How does a small protein hold on to a surface where exposed tryptophans and a proline sit among acids, amides and bare backbone? It has to cover the greasy parts without stranding the polar ones. That is the problem at this site on a cytochrome P450 from Amycolatopsis, and our binder is a nanobody.

The target sequence: MKITEALTTLPMPPNHHTGPIGWLRDHVARFSDGEAHRRRRALITTLLDGIDPASLRAEAPVAALADAMGIPADPADIAEVARVYHPHLSPDPAAEQALTRLVNACGGTWDEPTAARICVLVQAHAGLAGPVRVTRRQAPDGRIVELNLIEAGLRFGAGPHECPGQAHVAALEGTR

The starting nanobody: EVQLVESGGGLVQAGGSLRLSCVASGITLENNVMAWYRQPPGNERDWVATIYGELTTYADSVKGRFTVSRDNAKNTLYLQMNSLEPEDTATYYCWDPFREIWGQGTLVTVSS

This is the structural model for those sequences.
């Protein structure tokens, strides 16, 4: 199977964690498939369309992004969530509490729009480390496969999960 | 099967107090995120409070007046409401966001 075919057809890895981090994983476009993914991606696209990529060239770009979104989020909480964001990682109590504080900073509602706002912040934090090198999918036999985006020349991915904020990512890379 | 049953609502005068309960079955509240919401007549449901472990958080409109708590032995969630105002009139729901399960609600009416 070619990498572009895998990126288009294979489902995201399953989330088995319960708790706040598990809730986030289950409600963001990043780890969704099908209609849920389309709906959640539309939320992300709307948020990003309202954010000038140039604003991310600030000294503290994640804080600038949170301010632009009207979210009084603590950058340390965003970092704690980012550390355990992906389904193969094991959340700890500190990350669970950090996510709960972020939901409350967004107004306390545990819904898809709140998950989308947090997703934008968490993924922007991750983007400070550089371009996404690998992504993961579930193969038909249930095995989790890593797909190397850098080796494939697909720095923004391809298919339904292609990066919706390429200008924003480019701006974040300029701050490095 | 997960069920959430609210109780303790009623008619109270402004400035009064009321304690709501939500008895859960089919889940253990101790390690779960639980929330209180309220729906004023003719309006959408609004978030009131969240509890997760020892962390409690509140909507600005109720801070200092409402307290969420949990009794793990009874698997029951509480909302202590003090200094009630007519604007607190609503049907109050407990909510399990992960299973998307609502209780039936309990009506609180605050008269002026």
């Amino acid at each position: 199977m070619k990498i572009t075919e895998a990126l288009t057809t294979l489902p995201m890895p399953p989330n088995h964690h319960t708790g706040p981090i598990g809730w986030l994983r289950d409600h963001v476009a990043r780890f969704s498939d099908g209609e849920a993914h389309r709906r959640r991606r539309a939320l992300i696209t709307t948020l990003l369309d309202g954010i000038d990529p140039a604003s991310l060239r600030a000294e503290a770009p994640v804080a600038a992004l949170a301010d632009a979104m009207g979210i009084p989020a603590d950058p340390a909480d965003i970092a704690e969530v980012a550390r355990v964001y992906h389904p193969h990682l094991s959340p700890d109590p500190a990350a669970e509490q950090a996510l709960t504080r972020l939901v409350n900073a967004c107004g306390g509602t545990w819904d898809e729009p709140t998950a989308a706002r947090i997703c934008v912040l968490v993924q922007a934090h991750a983007g400070l480390a550089g371009p996404v090198r690998v992504t993961r999918r579930q193969a038909p036999d249930g095995r989790i496969v890593e797909l190397n985006l850098i080796e494939a020349g697909l720095r923004f991915g391809a298919g339904p999960h292609e990066c919706p904020g390429q200008a924003h990512v480019a701006a974040l890379e300029g701050t490095r | 099967e997960v069920q959430l049953v609210e109780s303790g609502g009623g008619l109270v005068q402004a400035g009064g107090s009321l304690r709501l309960s939500c008895v859960a079955s089919g889940i253990t509240l101790e390690n779960n995120v639980m929330a209180w919401y309220r729906q004023p007549p003719g309006n959408e449901r609004d978030w009131v409070a969240t509890i997760y472990g020892e962390l409690t958080t509140y909507a600005d409109s109720v801070k200092g007046r409402f307290t969420v708590s949990r009794d793990n032995a009874k698997n029951t969630l509480y909302l202590q409401m003090n200094s009630l105002e007519p604007e607190d009139t609503a049907t109050y729901y407990c909510w399990d966001p992960f299973r998307e399960i609502w209780g039936q609600g309990t009506l609180v009416t605050v008269s002026s």

Numbering runs sequentially along each chain, without any antibody scheme. Every structure here is computed, and every verdict on binding is a prediction drawn from those models, not a measurement.

At the start, the binder's Val33 and CDR3 loop gather around target Pro20 and Trp110, its CDR2 lies along the helix bearing Glu96, Thr100 and Asn104, and its framework Trp47 meets Gly107 and Gly108. Each mutant is built on the current lead, the best design so far, and compared with it.

## Mutant 1: p.Glu100Leu

We begin in CDR3, replacing a glutamate that only grazes target His27 with leucine. Predicted binding is diminished, and we keep the starting design. The model finds no reliable pose, so we can only suspect that a purely greasy side chain suits this polar edge poorly.

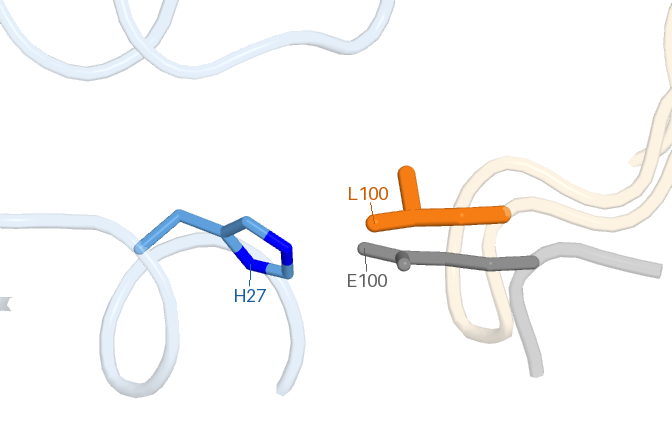
The p.Glu100Leu change beside target His27, with the old side chain gray, the new one orange and target residues blue. Only one of the repeated predictions is pictured each time, with dashes for its possible hydrogen bonds; only those that persist from model to model count as bonds in the text.

## Mutant 2: p.Phe98Leu

Phe98, also in CDR3, rests against target Gly19, Pro20, Trp23 and Trp110. The binder bearing leucine here is predicted to outperform the current lead, and takes its place. Leucine reaches the same residues while the pose shifts. Perhaps a smaller hydrophobe lets the loop settle more comfortably among these rings.

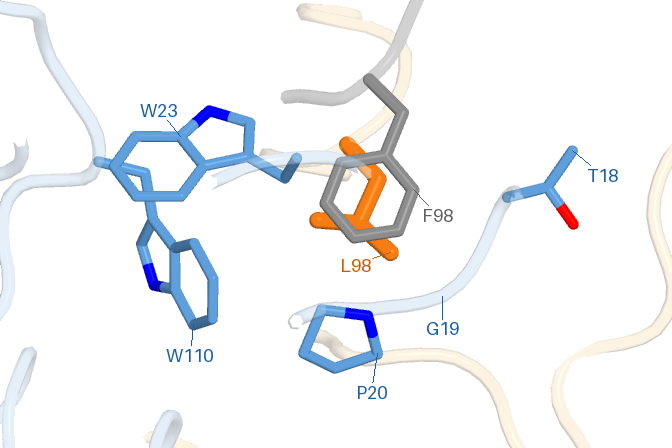
The p.Phe98Leu change with target Thr18, Gly19, Pro20, Trp23 and Trp110.

## Mutant 3: p.Glu100Tyr

Now Glu100, still just brushing target His27, becomes tyrosine. Placed in the current lead, this change seems unfavorable to predicted binding, and we set it aside. No dependable pose emerges. A large ring may be hard to accommodate with the loop as it stands.

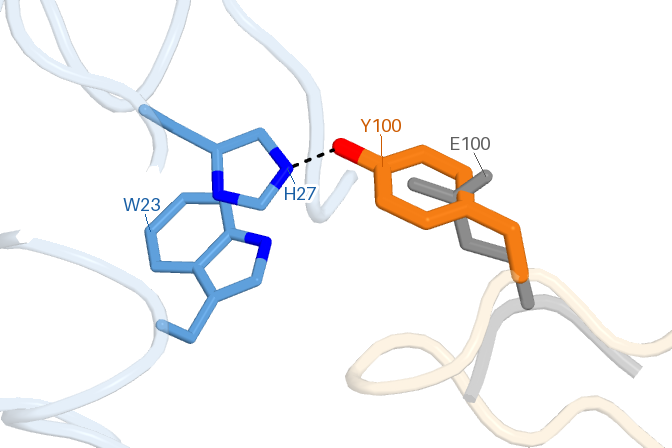
The p.Glu100Tyr change near target Trp23 and His27.

## Mutant 4: p.Leu55His

In CDR2, Leu55 leans on target Thr100 and Arg101. The histidine variant's affinity is estimated to be far lower than the current lead's, so leucine stays. The model cannot place this binder with confidence. Plausibly, leucine covers the nonpolar parts of those helix side chains in a way that a flat, polar imidazole cannot.

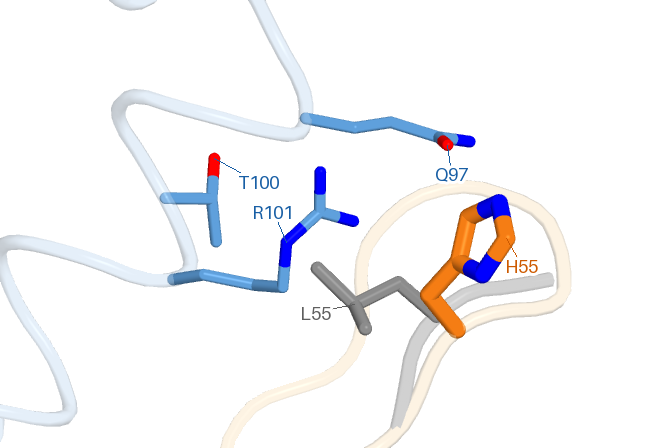
The p.Leu55His variant laid onto the earlier pose, with target Gln97, Thr100 and Arg101.

## Mutant 5: p.Pro97Gly and p.Glu100Tyr

Here two CDR3 residues change together: Pro97, which lies against target Trp110, and Glu100, at the fringe of His27. Predicted affinity goes up sharply, and this becomes the current lead.

Gly97 makes no lasting contact, but Tyr100 now packs against target Trp23, Asp26 and His27 and hydrogen bonds to Asp26. The pose shifts, and the framework joins in: binder Tyr37 bonds to the backbone of Trp110, while binder Trp47 regains its bond to the Gly108 backbone and touches Thr109.

Remember that tyrosine alone was a setback. Trading rigid proline for flexible glycine probably lets the loop put that ring to use. We have no mutant with glycine alone, so the gain belongs to the pair.

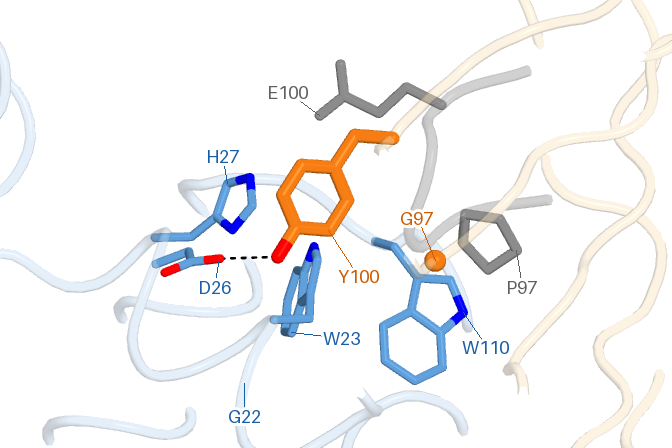
The p.Pro97Gly and p.Glu100Tyr changes with target Gly22, Trp23, Asp26, His27 and Trp110.

## Mutant 6: p.Tyr52Trp

Tyr52 in CDR2 sits against target Pro20, Glu96 and Gln97. With tryptophan there, the modelled grip is much looser, and we keep tyrosine. There is no trustworthy pose to inspect, but the wider indole may not fit between the proline and the helix.

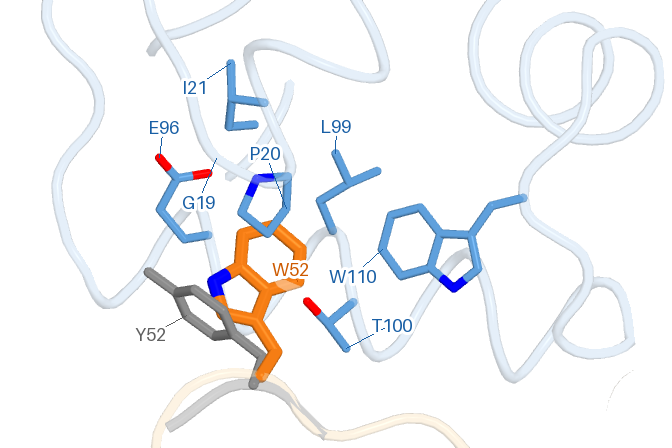
The p.Tyr52Trp variant laid onto the earlier pose, with target residues including Pro20, Glu96 and Thr100.

## Mutant 7: p.Tyr100Asn

Next, asparagine replaces the tyrosine that covers target Trp23, Asp26 and His27 and bonds to Asp26. Predicted binding is greatly diminished, so Tyr100 remains. No convincing complex forms in the model. A short, neutral amide presumably gives up the ring's packing without offering enough in return.

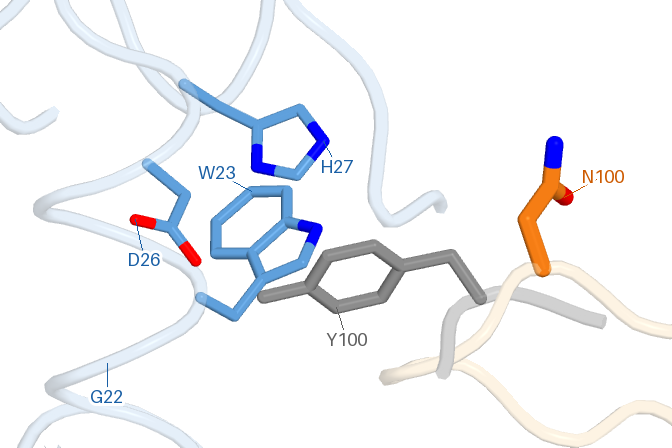
The p.Tyr100Asn change with target Gly22, Trp23, Asp26 and His27.

## Mutant 8: p.Leu98Lys

In the current lead's pose, binder Leu98 touches only target Thr18. The binder bearing lysine here is predicted to outperform that lead, and we carry it forward. Lysine also rests on Thr18, so the contacts do not explain the gain. The position may now be exposed enough to favor a charged tip.

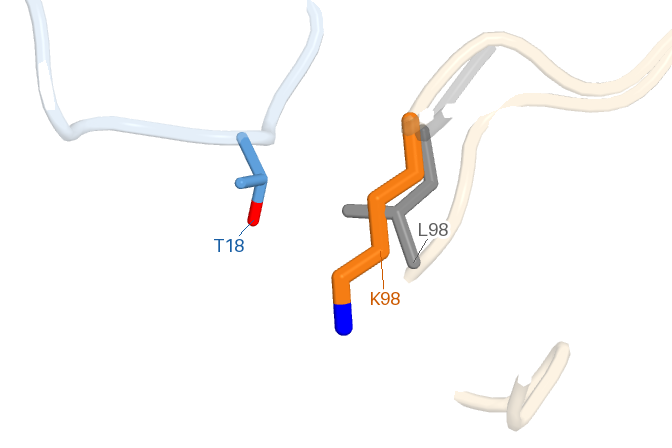
The p.Leu98Lys change beside target Thr18.

## Mutant 9: p.Thr57Ile

Back in CDR2, Thr57 packs against target Asn104. Isoleucine here seems strongly unfavorable to predicted binding, and threonine stays. Isoleucine keeps the Asn104 contact and even adds target Thr100, so touching more is not enough. It may crowd the helix, or lack the hydroxyl that suits a neighboring amide.

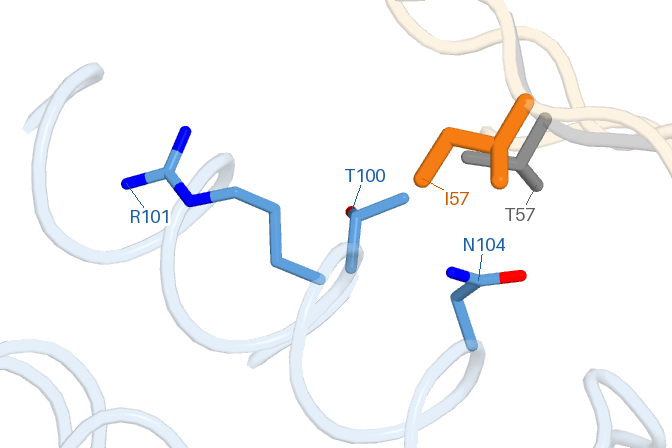
The p.Thr57Ile change with target Thr100, Arg101 and Asn104.

## Mutant 10: p.Trp95Tyr

Trp95, at the base of CDR3, meets target Trp23 and Trp110. The tyrosine variant's affinity is estimated to be far below the current lead's, and we leave it behind. Its pose is unresolved. A smaller ring likely cannot span both target tryptophans as the indole does.

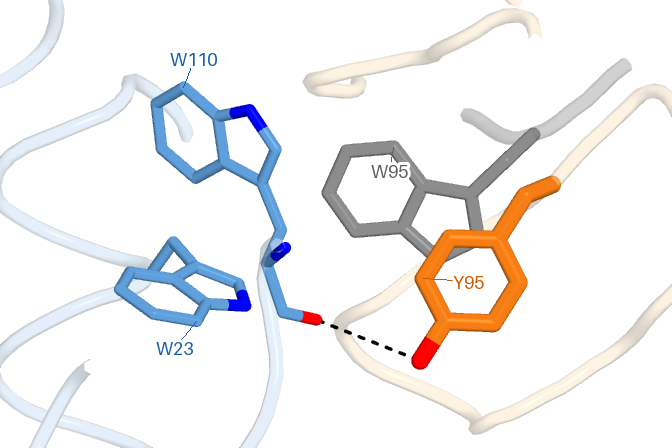
The p.Trp95Tyr change with target Trp23 and Trp110.

## Mutant 11: p.Tyr100Asp

Now aspartate replaces Tyr100, with its packing on target Trp23, Asp26 and His27 and its bond to Asp26. Predicted affinity stays about the same, and the current lead stands. Aspartate loses those interactions but hydrogen bonds to His27. A carboxylate may partner histidine well enough to compensate, where neutral asparagine, in the earlier Leu98 setting, did not.

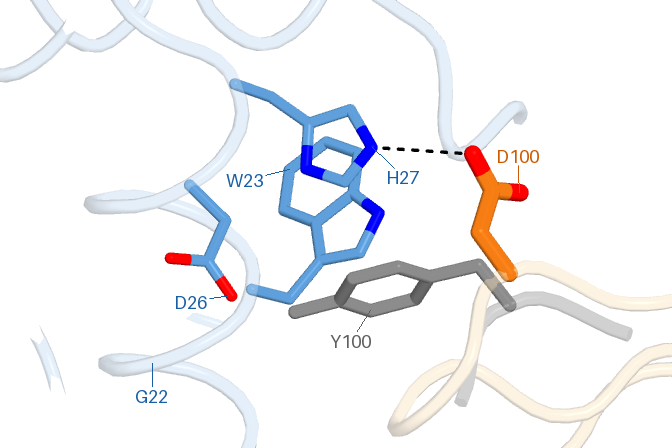
The p.Tyr100Asp change with target Gly22, Trp23, Asp26 and His27.

## Mutant 12: p.Tyr100Arg

The same tyrosine, lying across target Trp23, Asp26 and His27, becomes arginine. The computed grip is far looser, and we retain tyrosine. You might expect a salt bridge to Asp26, but the model settles on no credible pose. A long cation may sit badly beside His27 and the binder's own Lys98.

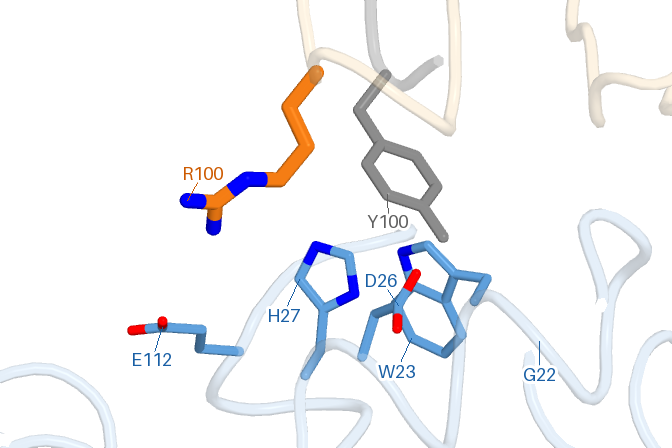
The p.Tyr100Arg change with target Gly22, Trp23, Asp26, His27 and Glu112.

## Mutant 13: p.Gly97Tyr

Binder Gly97 makes only glancing contact with target Thr18 and Trp23. With tyrosine in its place, predicted binding is severely diminished, so glycine stays. The binder has no well-defined placement. The loop probably needs glycine's flexibility, or the room it leaves.

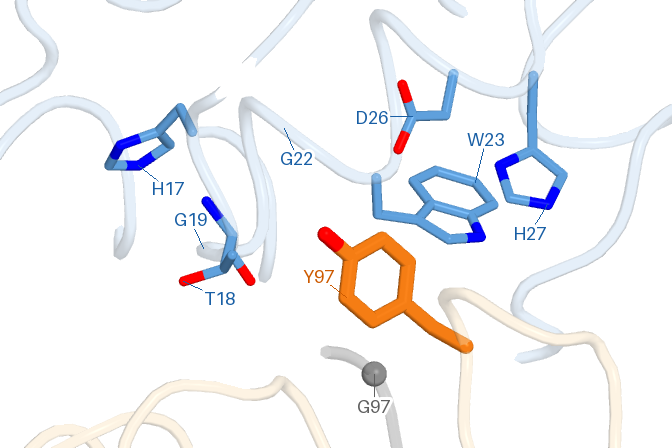
The p.Gly97Tyr change with target residues including Thr18, Trp23, Asp26 and His27.

## Mutant 14: p.Val33Leu and p.Tyr100Phe

Val33 in CDR1 nestles against target Pro20 and Trp110, while Tyr100 covers Trp23, Asp26 and His27 and bonds to Asp26. The binder bearing both changes is predicted to underperform the current lead by a wide margin, and neither is kept.

The pose shifts. Leu33 adds target Trp23 and a backbone-to-backbone bond with Thr18. Binder Asn31 also bonds to Thr18, Tyr52 reaches Gly19, and Lys98 forms a salt bridge with Asp26. But Phe100, lacking the hydroxyl, only skims His27, and binder Trp47 loses Gly107, Thr109 and its bond to Gly108. Those losses apparently outweigh the gains, though we cannot assign them to either change alone.

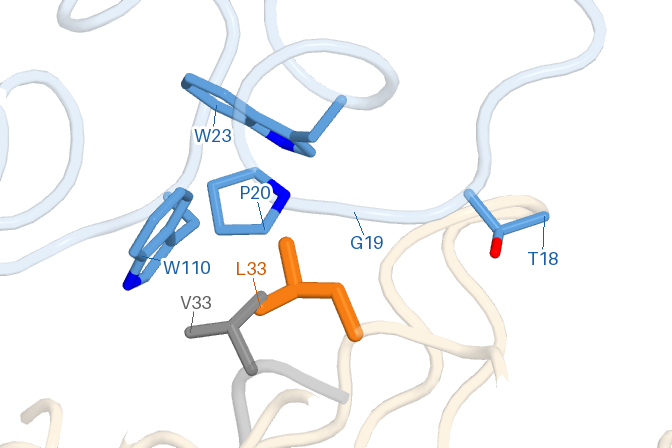
The p.Val33Leu change with target Thr18, Gly19, Pro20, Trp23 and Trp110.

## Mutant 15: p.Val33Lys and p.Gly97Leu

Here lysine replaces Val33, which sits on target Pro20 and Trp110, and leucine replaces Gly97, which hardly meets Thr18 and Trp23. Together they seem highly unfavorable to predicted binding, and the current lead is unchanged. We get no reliable pose. A charge buried among rings or a crowded CDR3 could each be responsible.

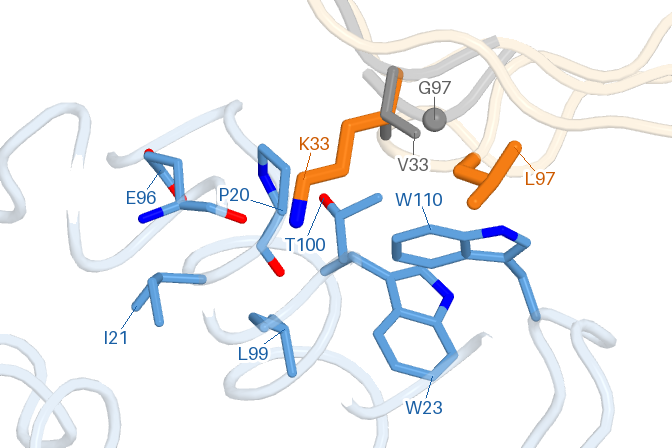
The p.Val33Lys and p.Gly97Leu variant laid onto the earlier pose, with target residues including Pro20, Trp23 and Trp110.

## What this target asks for

The best design overall is mutant 8, carrying p.Pro97Gly, p.Phe98Lys and p.Glu100Tyr. It is predicted to bind far better than the start, with a confidently modelled interface.

Its sequence: EVQLVESGGGLVQAGGSLRLSCVASGITLENNVMAWYRQPPGNERDWVATIYGELTTYADSVKGRFTVSRDNAKNTLYLQMNSLEPEDTATYYCWDGKRYIWGQGTLVTVSS

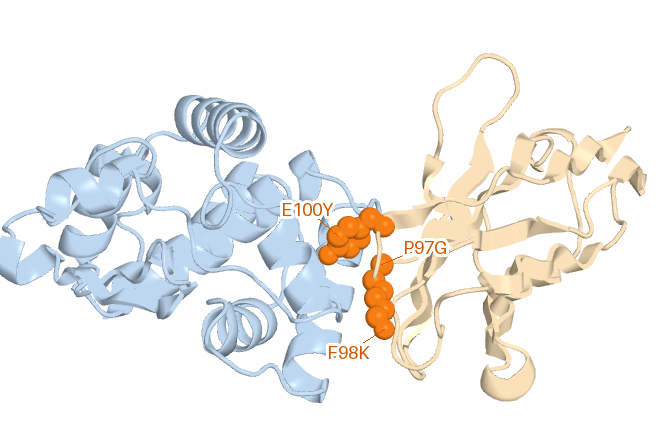
The whole final complex, with the target pale blue, the binder pale orange and side chains that differ from the start as orange spheres.

So what do the predictions favor? At the center, they favor close nonpolar packing on target Pro20, Trp23 and Trp110, supplied by the binder's compact Val33 and broad Trp95. Hydrogen bonds secure the neighboring target loop: binder Tyr37 and Trp47 to the backbone of Trp110 and Gly108, and Thr50 to Trp110, though none of those binder residues was varied. Along the target helix, the models prefer CDR2 as it began, with aromatic Tyr52, aliphatic Leu55 and small, polar Thr57.

In CDR3, they favor glycine at 97 paired with tyrosine at 100, which engages target Trp23, Asp26 and His27. Aspartate bonding to His27 does about as well there, and lysine suits position 98 in this pose.

They argue against extra bulk at binder positions 52, 57 and 97, histidine at 55, a smaller ring at 95, and asparagine or arginine at 100. Both replacements of Val33 fared badly, though each came with a second change. And they favor judging a residue together with its neighbors, because the same tyrosine is a predicted liability with Pro97 and part of a large gain with Gly97.